Student: What surface does this binder cover? It is an 89-residue minibinder, and its target is a betaproteobacterial high-potential iron-sulfur protein.

Target sequence: MADISRRTWLKGIAITAVAVPLAGVATQASAAKNDASRKALQYQDTPKNGNACAGCMQFVPGKDAKSPGGCKVIPGDNEISPNGWCAAWVKKA

Starting binder: MTLKEVAKIMVKKFAGDNEELADEIVDAIESKDPEKMEKAKNLAIELAPDPEGKKAFTAFFIVLENLMDDPELAEKTAENMVKRIEEKS

This is the structural model for those sequences.
Amino acid sequence: MADISRRTWLKGIAITAVAVPLAGVATQASAAKNDASRKALQYQDTPKNGNACAGCMQFVPGKDAKSPGGCKVIPGDNEISPNGWCAAWVKKA
Amino acid sequence: MTLKEVAKIMVKKFAGDNEELADEIVDAIESKDPEKMEKAKNLAIELAPDPEGKKAFTAFFIVLENLMDDPELAEKTAENMVKRIEEKS
């Protein structure tokens, strides 16, 4: 059965790097989003009632204040917007 | 509000009189055992009768699973989430 579908994907992929997308593993180093956790926490890329990730205790800043960062309750995600919000938002002390 | 208190509120709101579920969640929180945590999560999501409850439990267990090493942050986060849920009620 090396039929077409299997072999076709085999070639381009080398699979090795695979990707497993993992159940939650970022397969590459660059950009990754944890869609399941974002959905569960009602994440949005815009503030809510003036509250944004940049003012949240969970936010992990990226390279600078306007760069995407991380969130302690959304593991594996490095594209969290500093202007975003989610249901786990807690005002920074 | 402690994580155990939050868990009991959520079970009362989304799973009714299910004391077994509440005990399972509290036991998972106290033990910090990843296997008990996963079992309690799956049970809570399964037993919640509507999508709002399933979503609320999913979010709560995300907080527990990711913030176990920072209990003050976990408690503040969970308390804020349950207050928001109660305000919508």

Tutor: It covers a short target helix carrying S37 and L41, and loops carrying Q42, M57, Q58, V73, P75 and the stretch from W85 to V90. The binder meets them mainly with its fourth and fifth helices. All the structures and binding outcomes here are computed, not measured. Each mutant is compared with the baseline, the best design so far.

Student: Take I62N, N80E and R84M. In helix 4, I62 rests on the target's S37, L41 and V73. In helix 5, N80 hydrogen-bonds to the backbone of target W89, and R84 to that of A87 while lying against W85 and A87. What's the verdict?

Tutor: Unfavourable, with far weaker predicted binding and no reliable bound structure. The edits make a greasy contact polar and disturb side chains that bond to the target's backbone, so any could be responsible.

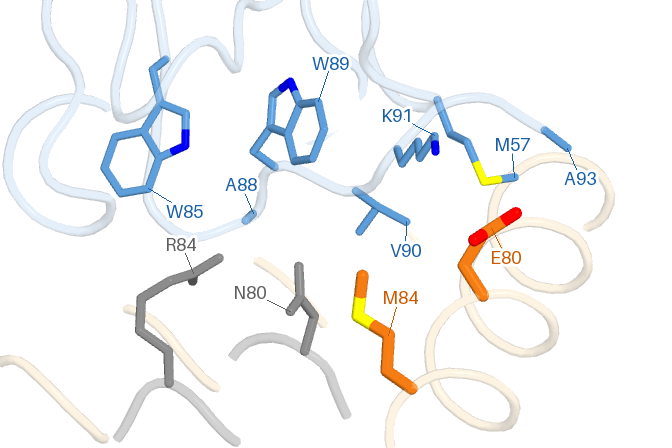
R84M and N80E are overlaid on the baseline pose near target W85, A88 and W89, with old side chains gray, new ones orange and target residues blue. The close-ups each come from a single predicted structure, whose polar contacts are dashed; the description keeps to bonds found in a majority of the models.

Student: Is the mutant with F57L and I62L predicted to be a better binder? Both sit in helix 4, where F57 makes no lasting target contact.

Tutor: No, it's predicted to be on par with the baseline. L62 keeps the target's S37 and L41 but loses V73, and L57 stays out of contact. Binder K55, A59 and L67 pick up target A40, L41 and K72 respectively. Leucine seems an adequate hydrophobic substitute at 62.

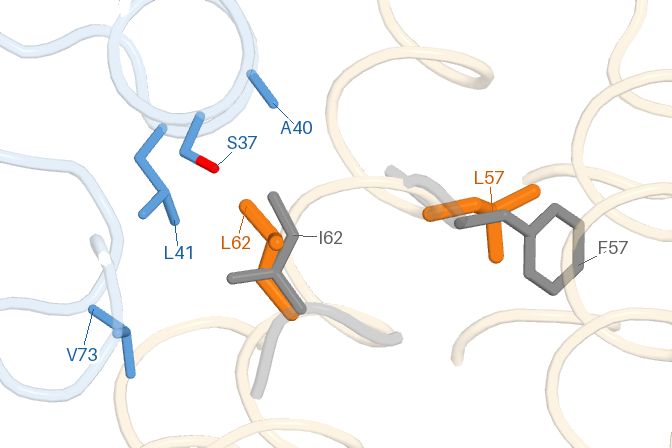
I62L and F57L are shown with target S37, A40, L41 and V73.

Student: Claim: V63Q with R84M is predicted to beat the baseline. V63, in helix 4, only grazes target V73, while R84 lies on W85 and A87. Agree or disagree?

Tutor: Disagree; it's predicted to bind far worse, with no clear pose. Methionine cannot make arginine's side-chain hydrogen bond, though the larger, polar Q63 may also matter.

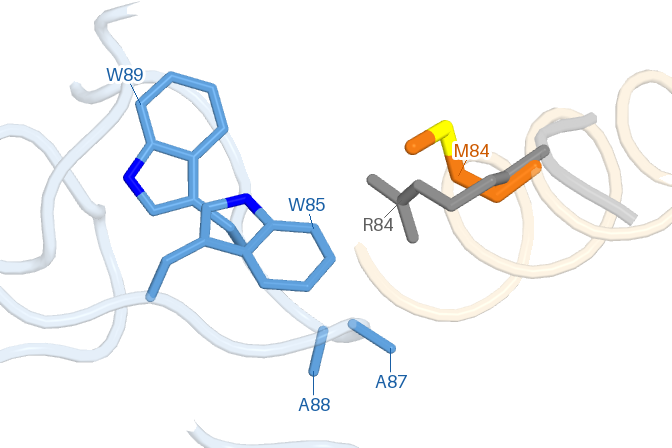
R84M is overlaid on the baseline pose beside target W85, A87, A88 and W89.

Student: How do K55H, A59H and R84L together compare with the baseline? In helix 4, K55 touches target Q42, and A59 brushes A40 and L41.

Tutor: The predicted affinity falls far short, and the binder has no dependable placement. Leucine also lacks a side-chain hydrogen-bond donor, and histidine may be too bulky at 59.

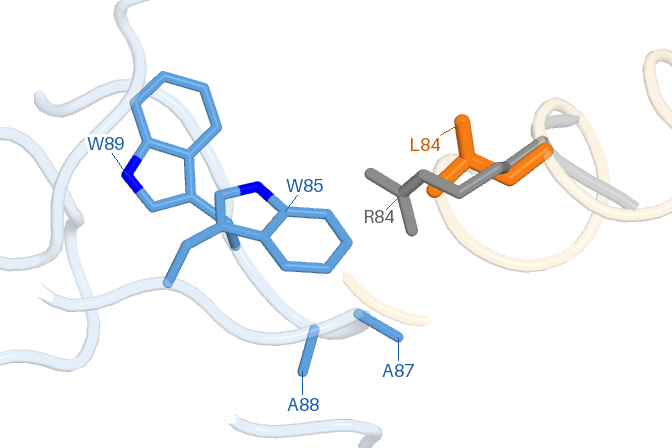
R84L is overlaid on the baseline pose beside target W85, A87, A88 and W89.

Student: What's the verdict on K55L, T77F and R84E? T77, in helix 5, hydrogen-bonds to target Q58 and sits against A88 and V90.

Tutor: Unfavourable: predicted binding is much weaker, and the pose is uncertain. Phenylalanine swaps a small hydroxyl side chain for a large ring, while glutamate reverses the charge at 84. Their effects can't be separated here.

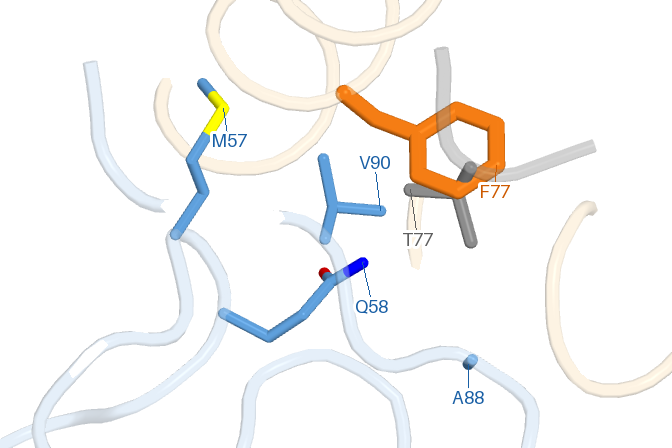
T77F is overlaid on the baseline pose among target M57, Q58, A88 and V90.

Student: Is the K55E and A59G mutant expected to be a better binder? These replace the contact with target Q42 and the light touch on A40 and L41.

Tutor: No, the predictions put it level with the baseline. E55 rests on target A40 instead of Q42, and G59 still skims A40 and L41. This end of helix 4 appears to tolerate some change.

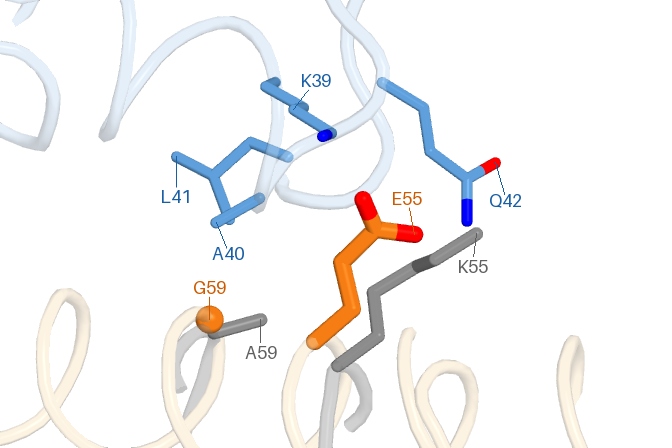
K55E and A59G are shown with target K39, A40, L41 and Q42.

Student: Claim: N66L with T77D is predicted to bind better than the baseline. N66, in helix 4, lies on target V73 and P75, and T77 bonds to Q58. Agree?

Tutor: Disagree; modelled binding is far worse, without a trustworthy pose. A charged aspartate may be costly to bury beside target A88 and V90, though L66 could share the blame.

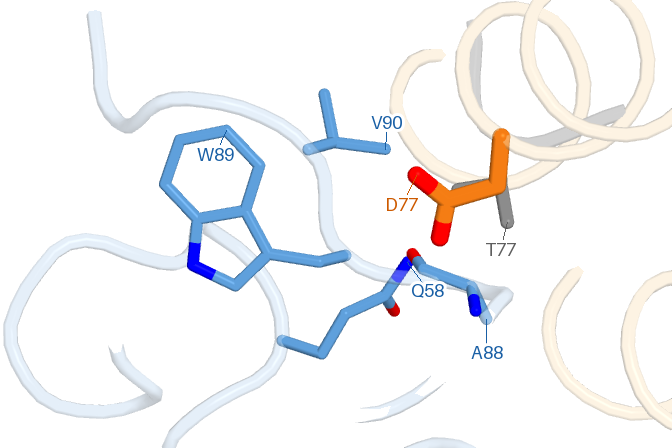
T77D is overlaid on the baseline pose near target Q58, A88, W89 and V90.

Student: How does K76E with T77V compare? K76, next to T77 in helix 5, only just reaches target M57 and V90.

Tutor: It is predicted to fall well below the baseline, with no settled pose. Valine has roughly threonine's shape without the hydroxyl, which suggests the bond to target Q58 matters. The charge reversal at 76 clouds that reading.

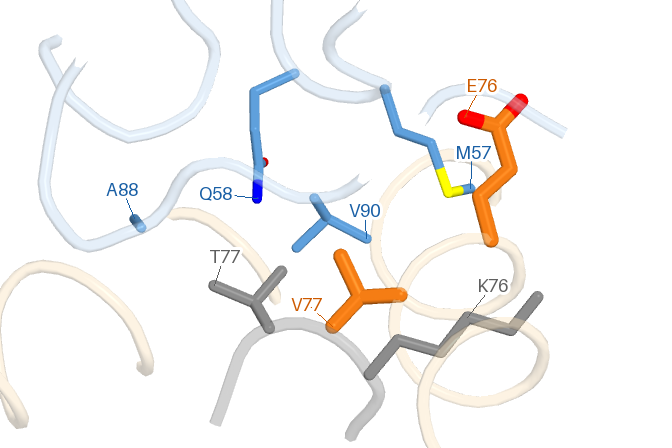
T77V and K76E are overlaid on the baseline pose near target M57, Q58, A88 and V90.

Student: What's the verdict on T77E with R84E, replacing the residues bonded to target Q58 and A87?

Tutor: Unfavourable, with a large predicted loss and no convincing complex. Glutamate is probably too long for 77, and at 84 it cannot donate a hydrogen bond to a backbone carbonyl as arginine can.

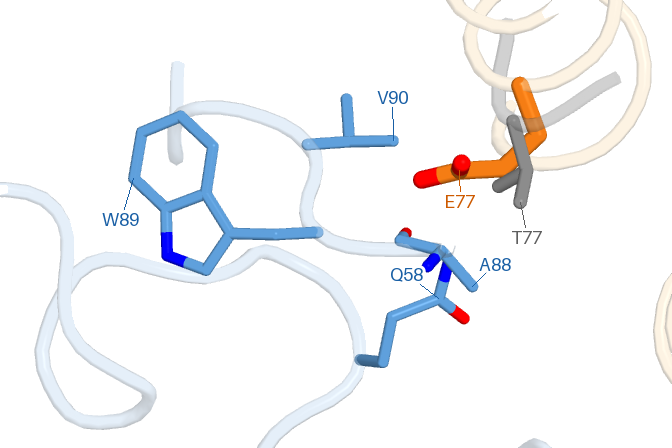
T77E is overlaid on the baseline pose near target Q58, A88, W89 and V90.

Student: Is T58V with L67F predicted to be a better binder? T58, in helix 4, grazes target A40, and L67, in the following loop, leans on V73.

Tutor: No, it's predicted to be poorer, and its placement is unclear. The ring may crowd the target loop around V73, or the loss of the hydroxyl at 58 may count.

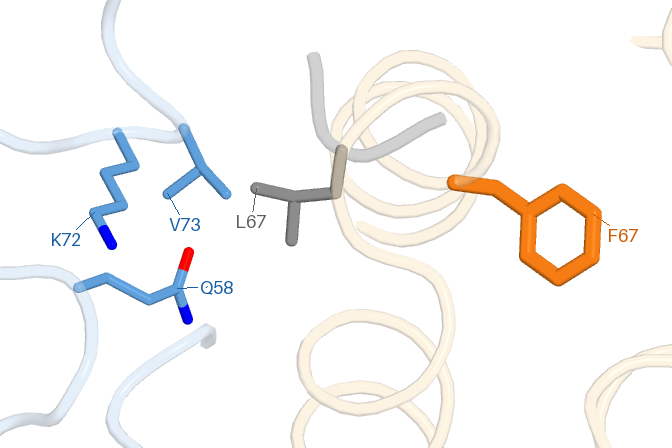
L67F is shown with target Q58, K72 and V73.

Student: Claim: L67F with R84E, replacing the contacts with target V73, W85 and A87, improves predicted binding. Agree?

Tutor: Disagree; it's expected to bind far worse, again without a reliable pose. Both edits have appeared in other weakened mutants, but neither has been tried alone.

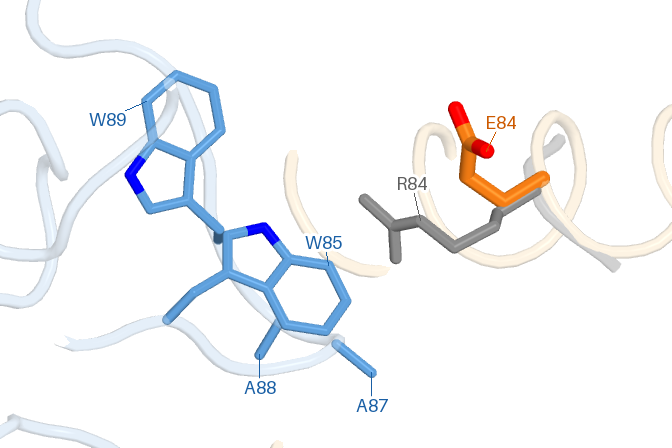
R84E is overlaid on the baseline pose beside target W85, A87, A88 and W89.

Student: How does K76Y with T77R compare? These are the neighbours facing target M57, Q58, A88 and V90.

Tutor: Its computed affinity falls far short, and no pose stands out. Both side chains grow, and arginine probably cannot fit where threonine sits.

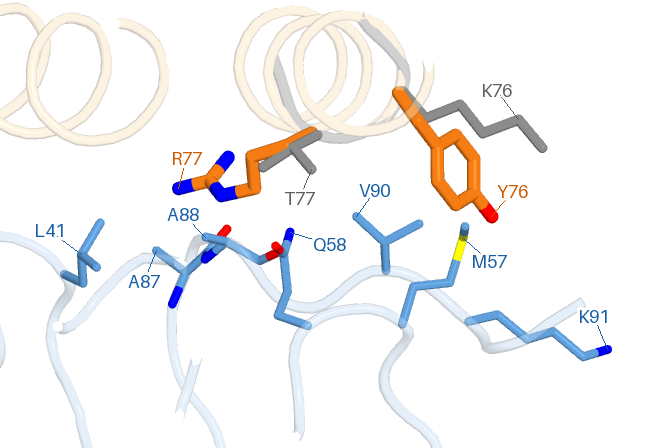
T77R and K76Y are overlaid on the baseline pose near target M57, Q58, A88 and V90.

Student: What's the verdict on I62L, L67N and R84Y? The old residues cover target S37, L41, V73, W85 and A87.

Tutor: Favourable: predicted binding improves greatly, and all three edits enter the baseline. Y84 gives up the backbone bond but keeps target W85 and A87, reaches K48 and hydrogen-bonds to Q42. N67 bonds to target Q58, and L62 holds S37 and L41. Binder K55, A59 and N66 gain target A40, L41 and K72 respectively, while M81 leaves A88.

Like arginine, tyrosine offers a flat surface and a hydrogen-bond donor, which may explain why it fits. I62L was in a neutral mutant earlier, so Y84 and N67 are the likelier contributors, though neither is isolated.

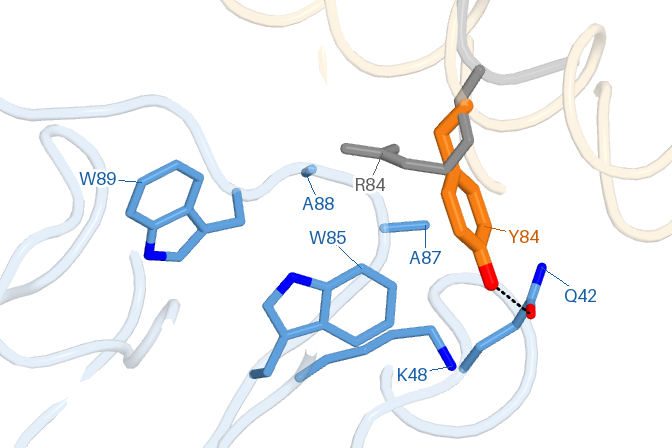
R84Y is shown with target Q42, K48, W85 and A87.

Student: Is the K55E and T77S mutant expected to be a better binder than this baseline? K55 now rests on target A40, and T77 bonds to Q58 and touches A88.

Tutor: Yes, it's predicted to be the better binder, and both edits are kept. E55 forms a salt bridge with target K39. S77 keeps the Q58 bond and adds one to the backbone of A88. Binder A59 gains target A40, and L73 and K76 gain V90.

Serine retains the hydroxyl with less bulk, perhaps letting helix 5 settle closer. K55E was in a neutral mutant before, without that salt bridge, so its value may depend on its surroundings.

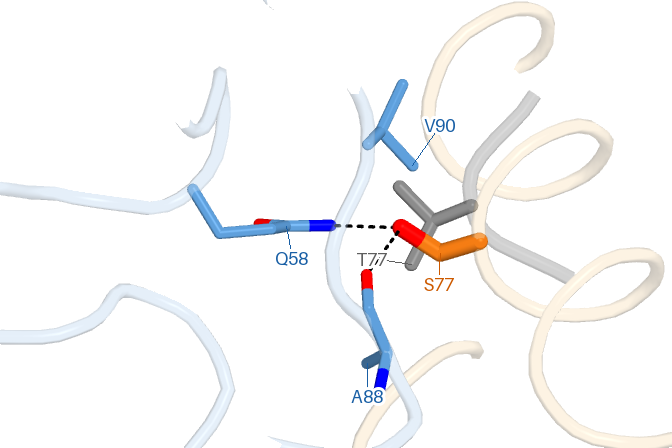
T77S is shown with target Q58, A88 and V90.

Student: Claim: A22V with M81L is predicted to bind better than the baseline. A22, in helix 2, has no steady contact with the target. M81, in helix 5, now touches target A87 and shares a backbone hydrogen bond with it. Agree?

Tutor: Agree, modelled binding improves, and both edits join the baseline. L81 keeps the backbone bond but not the packing, and V22 stays off the interface. E55 gains a hydrogen bond to target Q42, while binder Y84 and K88 lose theirs, and Y84 leaves target K48. These contacts don't readily explain the gain.

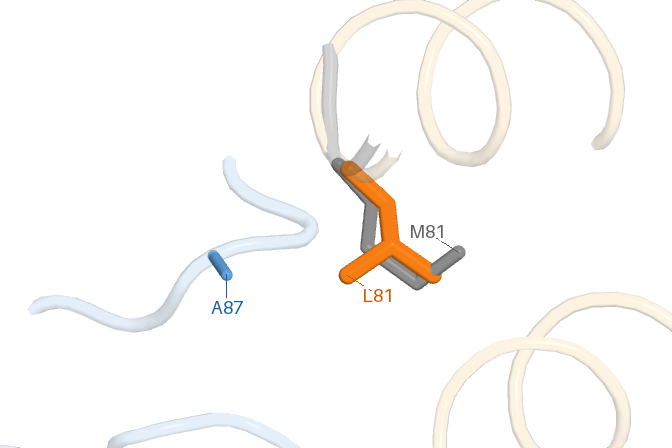
M81L is shown beside target A87.

Student: How do L62I, L81M and Y84R together compare? L62 touches target S37 and L41, L81 bonds to A87, and Y84 lies on Q42, W85 and A87.

Tutor: The predicted affinity falls far short. With these starting residues restored, I62 regains target V73, M81 touches A87 and A88, and R84 bonds to the A87 backbone. N67 gains a bond to Q58, but E55 loses target A40 and the K39 salt bridge. This supports a role for tyrosine at 84, although the other reversions may contribute.

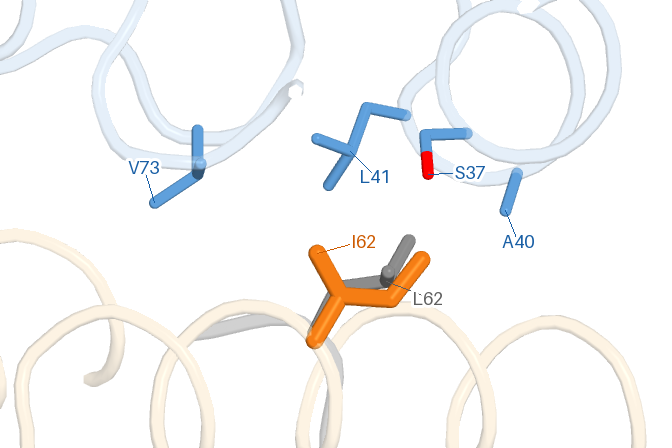
L62I is shown with target S37, A40, L41 and V73, with the baseline binder overlaid on the mutant's pose.

Student: What's the verdict on E55L with T58S? E55 touches target K39 and A40, with a salt bridge to K39 and a hydrogen bond to Q42. T58 rests on A40.

Tutor: Neutral. Predicted binding is about unchanged, so the baseline stays. L55 still lies on target K39 and A40, S58 only skims A40, and binder Y84 and K88 bond to Q42 again. The salt bridge seems dispensable, perhaps because those bonds compensate.

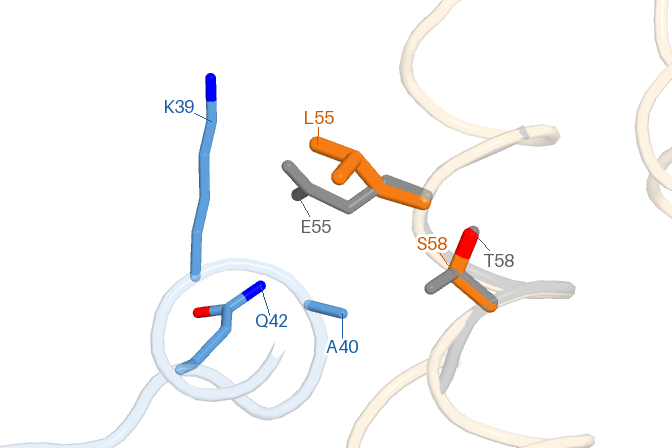
E55L and T58S are shown with target K39, A40 and Q42.

Student: Which design comes out best overall?

Tutor: The one carrying A22V, K55E, I62L, L67N, T77S, M81L and R84Y. It is predicted to bind far better than the start, with a confidently modelled interface.

Final binder: MTLKEVAKIMVKKFAGDNEELVDEIVDAIESKDPEKMEKAKNLAIELAPDPEGKEAFTAFFLVLENNMDDPELAEKSAENLVKYIEEKS

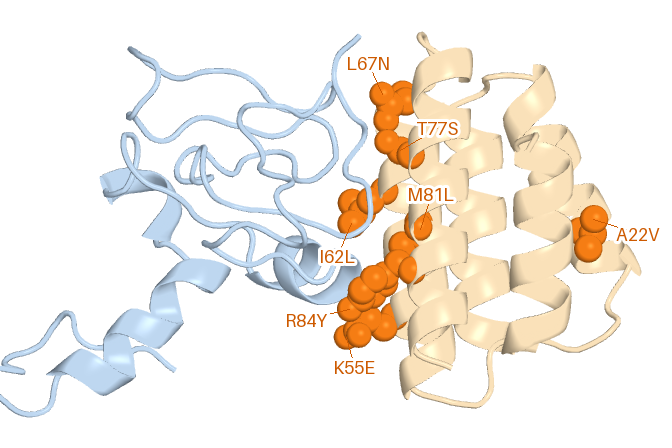
The whole final complex is shown with the target pale blue, the binder pale orange and the side chains that differ from the start as orange spheres.

Student: So what does this target want from a binder?

Tutor: Since the edits come in groups, each preference is an inference. In helix 5, the predictions favour a small hydroxyl residue at 77, bonding to target Q58 and the A88 backbone, and tyrosine at 84, lying across Q42, W85 and A87. Binder N80 and L81 bond to the target backbone at W89 and A87, while L73 covers M57, Q58 and V90.

In helix 4, they favour a hydrophobic residue at 62 against target S37 and L41, a small one at 59, and asparagine at 66 against K72, V73 and P75. The loop takes asparagine at 67, which finally bonds to target K72. Position 55 accepts either charged or hydrophobic side chains.

They argue against bulk, charge or loss of the hydroxyl at 77, against methionine, leucine or glutamate at 84, and, more tentatively, against phenylalanine at 67 or a polar residue at 62.